Our target is a DUF4164 family protein from Microvirga, or possibly one domain of it.

Target sequence: MSEPELIAELHRVAAACKRLNQEATRAIERQRFSRDAQEVARAAQDEQAALAAMNRLMDRRRAVEGHLMRVRGQLRPLKSSLKNVMSA

We start from a 71-residue minibinder: SFERLLREIRRITRREARRLRTAGEVPPHSSLARWFVRRFARRHGGSEPTPAQEDRAEDVYYDALFFPDDR

The site is helical. It includes a nonpolar stretch around target Leu10, Val13 and Ala14, a polar group of Lys18, Asn21 and Gln22, and a neighboring surface bearing Leu51, Met54 and Met58. The binder meets it mainly with its third helix and the loop after its first.

Every structure and every statement about binding here comes from computation, with no experimental measurement behind it. Each round changes the binder and compares it with the baseline, the best design so far.

## Round 1: H29E

Binder His29, in the loop, rests against target Met54 and Asn55 and hydrogen-bonds to the latter. Changing it to glutamate is predicted to diminish binding. The variant finds no reliable placement, perhaps because a carboxylate is costly to bury beside methionine.

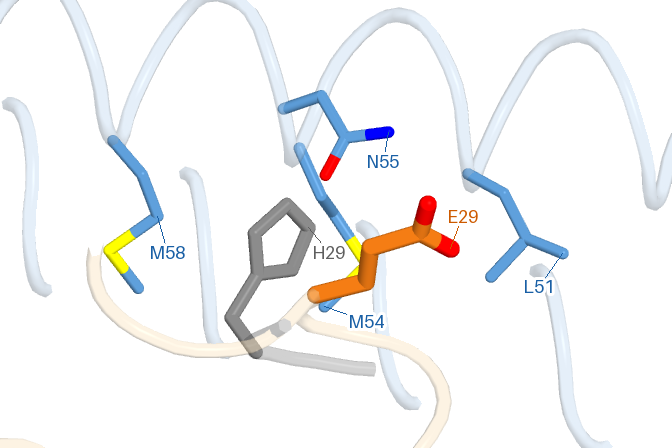
H29E is overlaid on the baseline pose, with the old side chain gray, the new one orange, and target Leu51, Met54, Asn55 and Met58 blue. Here and below, any dashes link polar atoms that lie close in one sampled model; the text counts only contacts that most of the models share.

## Round 2: A17G, V26E, F66D

Binder Ala17 has no consistent contact, Val26 grazes target Met58 and Arg62, and Phe66 lies against Leu10, Val13, Ala14 and Arg61. With all three changed, the predicted effect is strongly negative, and the binding position becomes uncertain. Charge on Phe66's nonpolar patch is a plausible cause, but we cannot separate the changes.

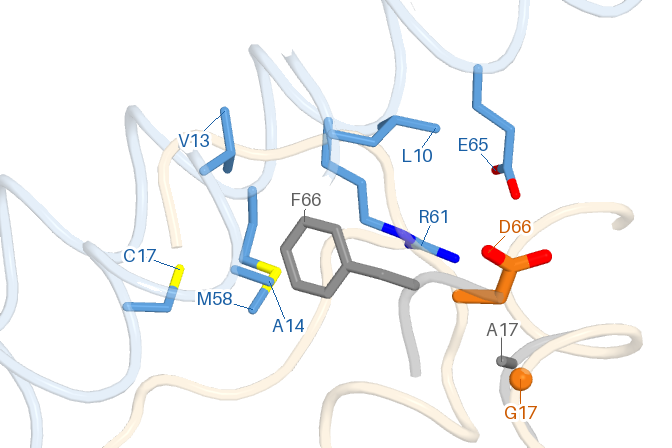
F66D and A17G are overlaid on the baseline pose, with target Leu10, Val13, Ala14 and Arg61.

## Round 3: E58L

Binder Glu58, on the third helix, leans on target Lys18 and hydrogen-bonds to Asn21. Leucine here comes out far ahead in the prediction and enters the baseline.

Leu58 fits against Lys18, Asn21 and Gln22. Binder Tyr62 gains a hydrogen bond to Asn21, while binder Leu65 loses its backbone bond to target Arg61. Polar side chains have carbon stems, and leucine probably covers these while leaving Asn21 free for another partner.

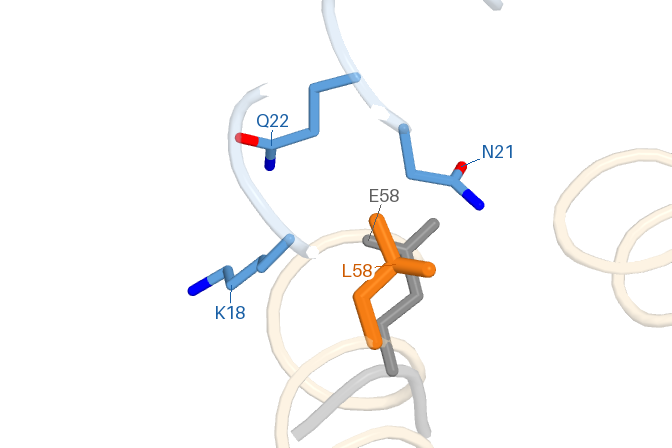
E58L is shown beside target Lys18, Asn21 and Gln22.

## Round 4: S30H

Ser30, in the binder's loop, makes no lasting contact with the target. Histidine leaves predicted binding about level, so the baseline stays. The new ring finds no steady partner either, and the salt bridge from binder Arg21 to target Glu65 disappears.

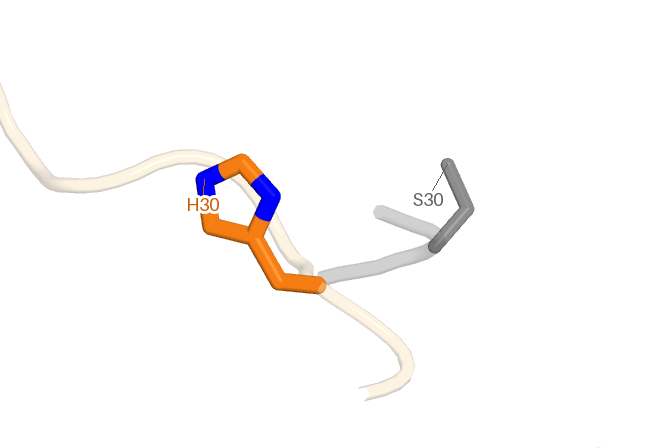
S30H is shown with the old binder overlaid on the new pose and no target residue near enough to draw.

## Round 5: Y62F

Binder Tyr62 sits against target Cys17, Lys18 and Asn21, hydrogen-bonding to Asn21. With phenylalanine, the predicted effect is negative. The ring keeps those neighbors and adds target Met58, but the hydrogen bond is gone. Since only a hydroxyl is removed, that bond likely matters.

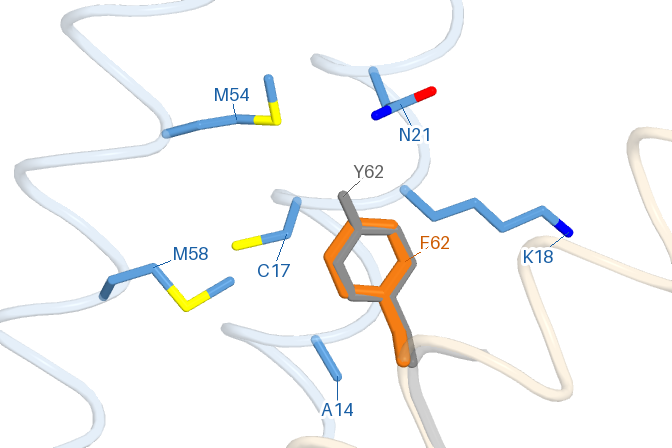
Y62F is shown among target Cys17, Lys18, Asn21 and Met58.

## Round 6: D55E

Binder Asp55 forms a salt bridge with target Lys18 and a hydrogen bond with Gln22. Lengthening it to glutamate is predicted to diminish binding sharply. Glu55 only brushes Gln22, and binder Leu58 loses contact with Lys18. The charge is the same, so the extra carbon probably puts it in the wrong place.

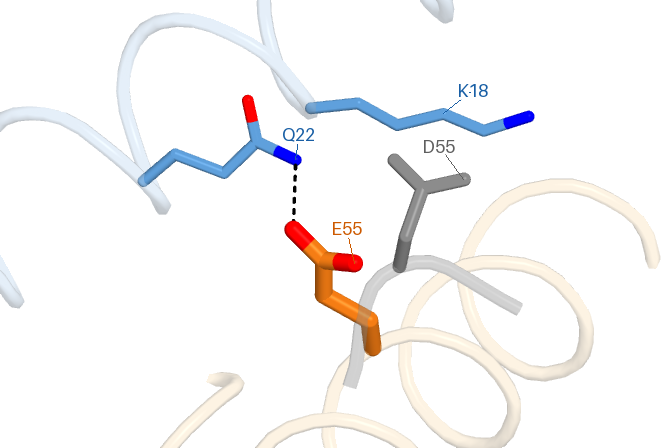
D55E is shown beside target Lys18 and Gln22.

## Round 7: A33Y

Ala33, on the binder's second helix, just reaches target Asn21. Tyrosine comes out roughly even in the prediction and is not kept. It too only skims Asn21, so its bulk apparently adds little interface.

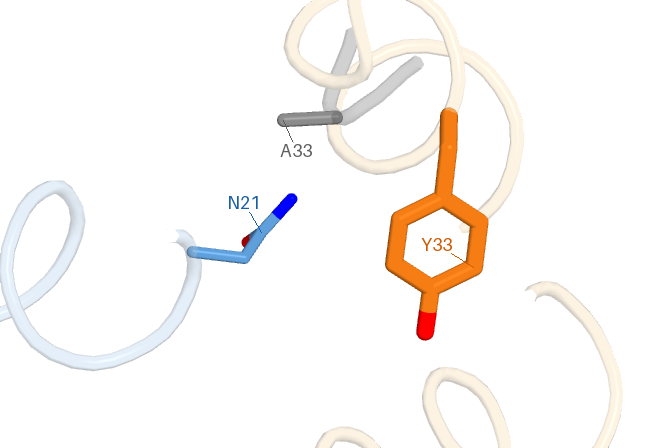
A33Y is shown near target Asn21, with the old binder overlaid on the new pose.

## Round 8: H29P

Binder His29 now touches target Leu51, Met54 and Asn55, still hydrogen-bonding to Asn55. Proline is predicted to boost binding, and it joins the baseline. It keeps all three neighbors without the hydrogen bond. Its nonpolar ring likely suits the leucine and methionine, and may also stiffen the loop.

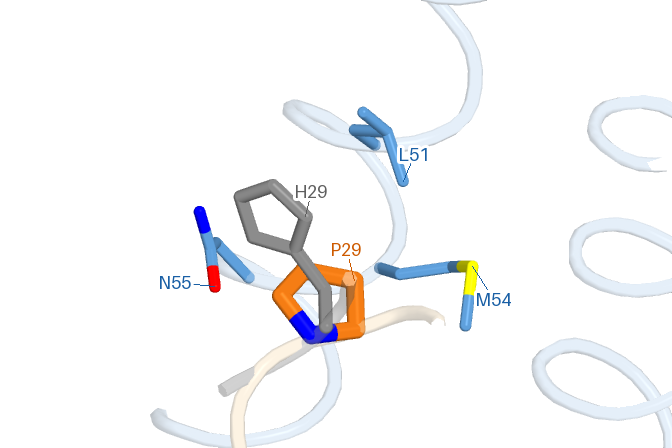
H29P is shown against target Leu51, Met54 and Asn55.

## Round 9: L58F

Binder Leu58 covers target Lys18, Asn21 and Gln22. Phenylalanine in its place comes out far behind in the prediction. It touches the same residues, so the contacts do not explain the drop. A large, flat ring may simply fit less well.

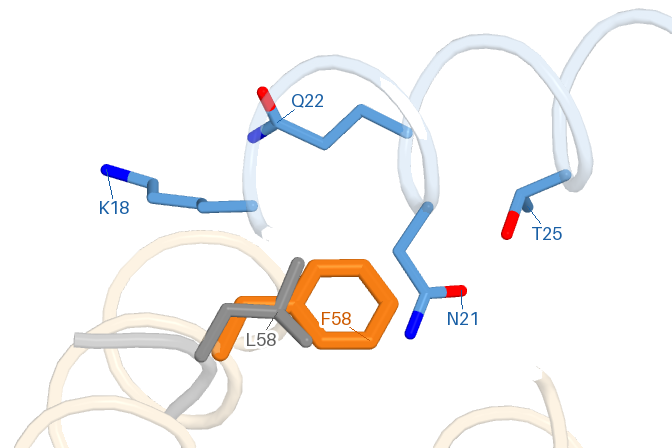
L58F is shown with target Lys18, Asn21, Gln22 and Thr25.

## Round 10: S30H

We revisit this change with Pro29 next door and binder Ser30 lightly touching target Asn21, Leu51 and Met54. The predicted effect is strongly negative. Yet His30 settles against all three and hydrogen-bonds to Asn21. These contacts offer no explanation, and they remind us that more contact need not mean a better prediction.

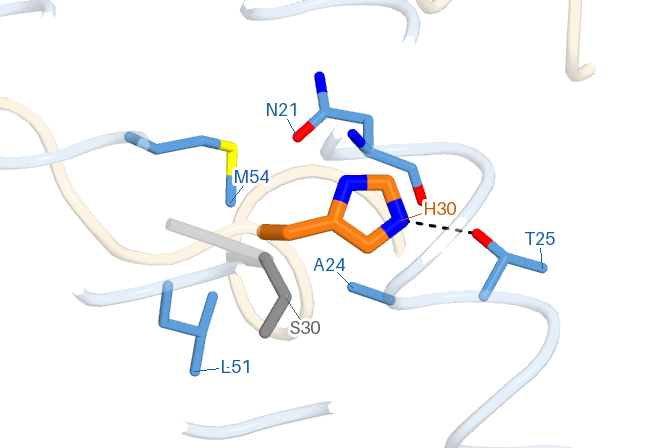
S30H is shown among target Asn21, Leu51 and Met54.

## Round 11: P29E

Binder Pro29 nestles against target Leu51, Met54 and Asn55. A change to glutamate is predicted to diminish binding. Glu29 only grazes Leu51 and Asn55, although binder Arg34 picks up target Thr25. As in round 1, a carboxylate seems poorly matched to this largely nonpolar spot.

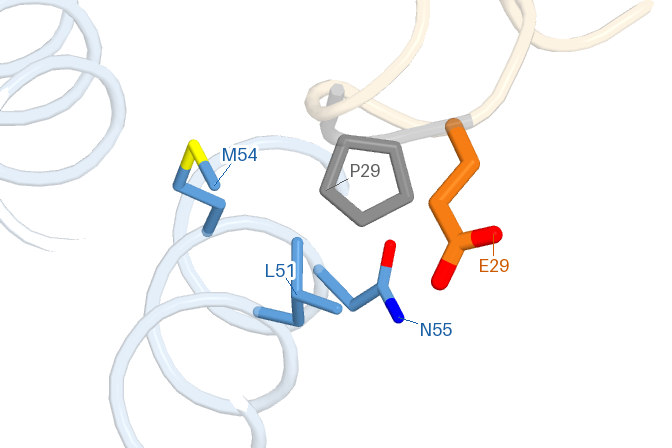
P29E is shown beside target Leu51, Met54 and Asn55.

## Round 12: V26E, Y62S, F66L

Binder Val26 contacts target Met58 and Arg62. Tyr62 spans Cys17, Lys18, Asn21 and Met58, with its bond to Asn21, and Phe66 covers Leu10, Val13, Ala14, Met58 and Arg61. The triple change comes out far behind in the prediction, with no dependable docking position. Removing two aromatic rings and adding a charge probably disrupts the packing, though no single change can be blamed.

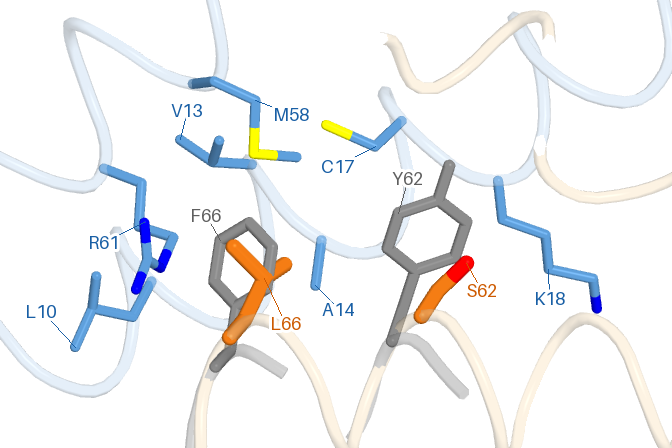
F66L and Y62S are overlaid on the baseline pose, with target Leu10, Val13, Ala14, Cys17, Lys18 and Met58.

## Round 13: V26I, S30D, L65F

Binder Val26 and Leu65 both lean on target Met58, Val26 also meets Arg62, and Ser30 skims Asn21, Leu51 and Met54. Together, the changes are predicted to diminish binding greatly. The complex again has no clear arrangement. Crowding around Met58 or charge near Leu51 and Met54 could be responsible.

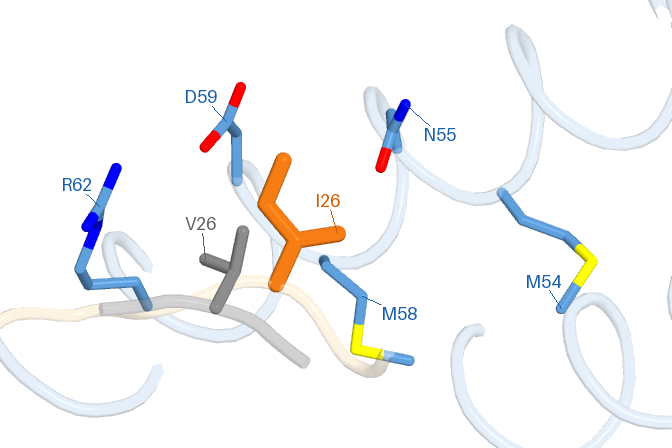
V26I is overlaid on the baseline pose, near target Met58 and Arg62.

## Round 14: D59Q

Binder Asp59 lies against target Lys18 and forms a salt bridge with it. For neutral glutamine, the predicted effect is strongly negative. The binder docks differently, with Gln59 hydrogen-bonding to target Thr25 and to Asn21, including its backbone. The charge pair probably helps hold the third helix in position.

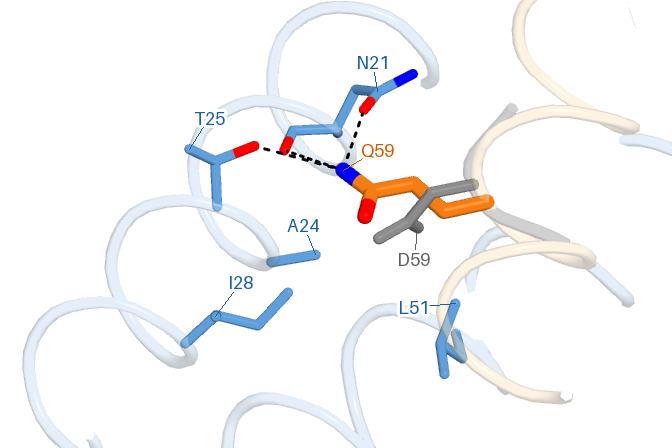
D59Q is shown near target Asn21 and Thr25, with the old binder overlaid on the new pose.

## Round 15: S30H, A33Y, E54D

Binder Ser30 brushes target Asn21, Leu51 and Met54, Ala33 brushes Asn21, and Glu54, on the third helix, forms a salt bridge with target Arg26. This combination comes out ahead in the prediction, and all three changes enter the baseline.

His30 hydrogen-bonds to Asn21 and fits against it, Ala24, Leu51 and Met54. Tyr33 still only skims Asn21, and Asp54 gives up the salt bridge for a light touch on Gln22. S30H alone was far behind on this same baseline, and A33Y alone was neutral on an earlier one. The changes may depend on one another, but E54D is never tested alone, so none gets individual credit.

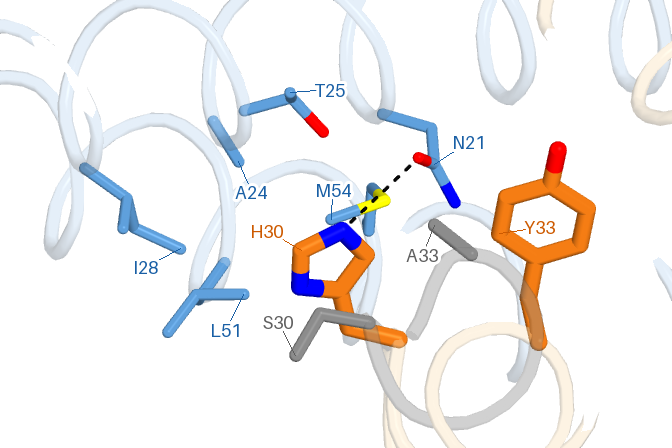
S30H and A33Y are shown with target Asn21, Ala24, Leu51 and Met54.

## Round 16: P27L

Pro27, in the binder's loop, rests on target Met58. With leucine, predicted binding is essentially unchanged, and we keep proline. Leu27 has no steady contact. Binder Val26 also leaves Met58, while Pro29 moves onto it and off Leu51 and Asn55. The loop seems to rearrange at little net cost.

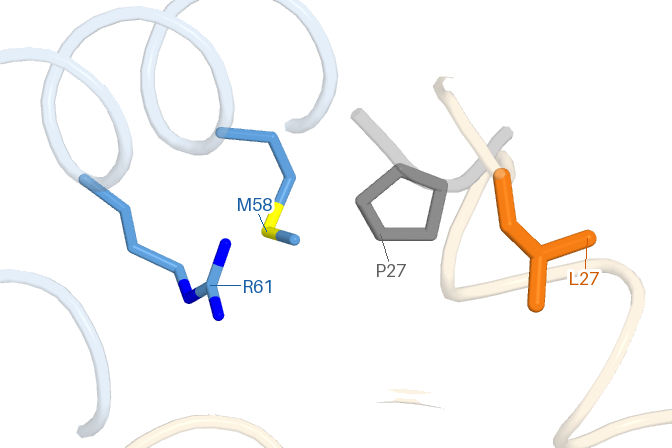
P27L is shown near target Met58 and Arg61.

## Round 17: L58E

Binder Leu58 still covers target Lys18, Asn21 and Gln22. Restoring the original glutamate is predicted to diminish binding. Glu58 touches Lys18 and bonds to Asn21, but binder Tyr62 loses its own bond to Asn21, Asp55 loses its bond to Gln22, and Asp59 no longer presses against Lys18. This suggests that leucine also supports its neighbors' interactions.

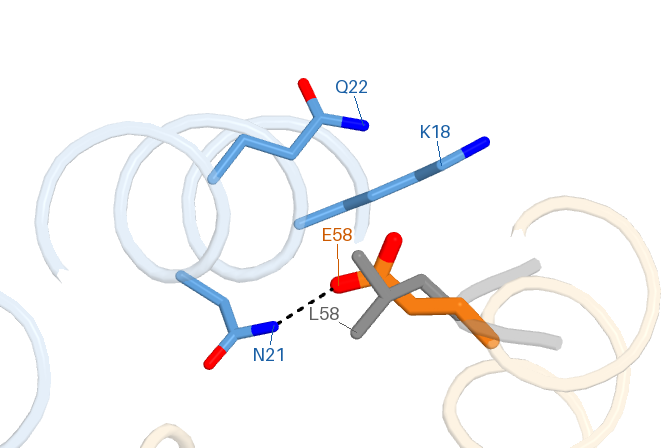
L58E is shown beside target Lys18, Asn21 and Gln22.

## What this target wants

The best design comes from round 15 and carries H29P, S30H, A33Y, E54D and E58L. It comes out far ahead of the start in the prediction, with a confidently modelled interface.

Final sequence: SFERLLREIRRITRREARRLRTAGEVPPPHSLYRWFVRRFARRHGGSEPTPAQDDRALDVYYDALFFPDDR

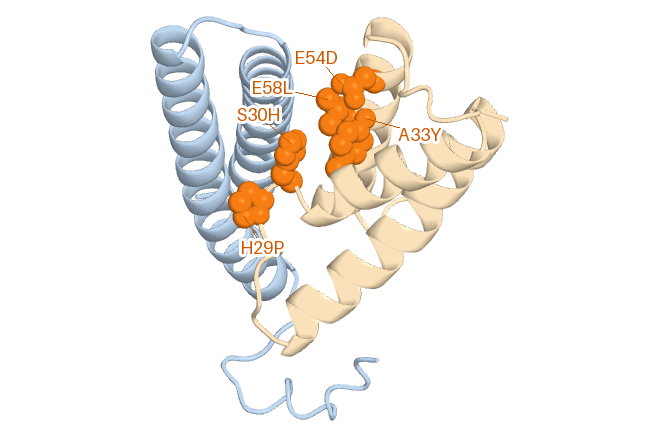
The whole final complex shows the target in pale blue and the binder in pale orange, with changed side chains as orange spheres.

On the binder's third helix, the predictions favor aspartates at 55 and 59 to pair with target Lys18, leucine at 58 across Lys18, Asn21 and Gln22, and tyrosine at 62 to hydrogen-bond with Asn21. Binder Phe66 and Phe67 cover the patch around target Leu10, while binder Arg21 pairs with target Glu65, though none of these is changed on its own.

In the loop, the predictions favor proline at 29 against target Leu51 and Met54, with binder Val26 and Pro27 resting on target Met58. Histidine at 30 is favored only in the company of Tyr33 and Asp54.

They disfavor glutamate at binder positions 29, 55 and 58, phenylalanine at 58 and 62, and glutamine at 59. Above all, the predictions favor snug nonpolar packing beside precisely placed polar partners for target Lys18 and Asn21.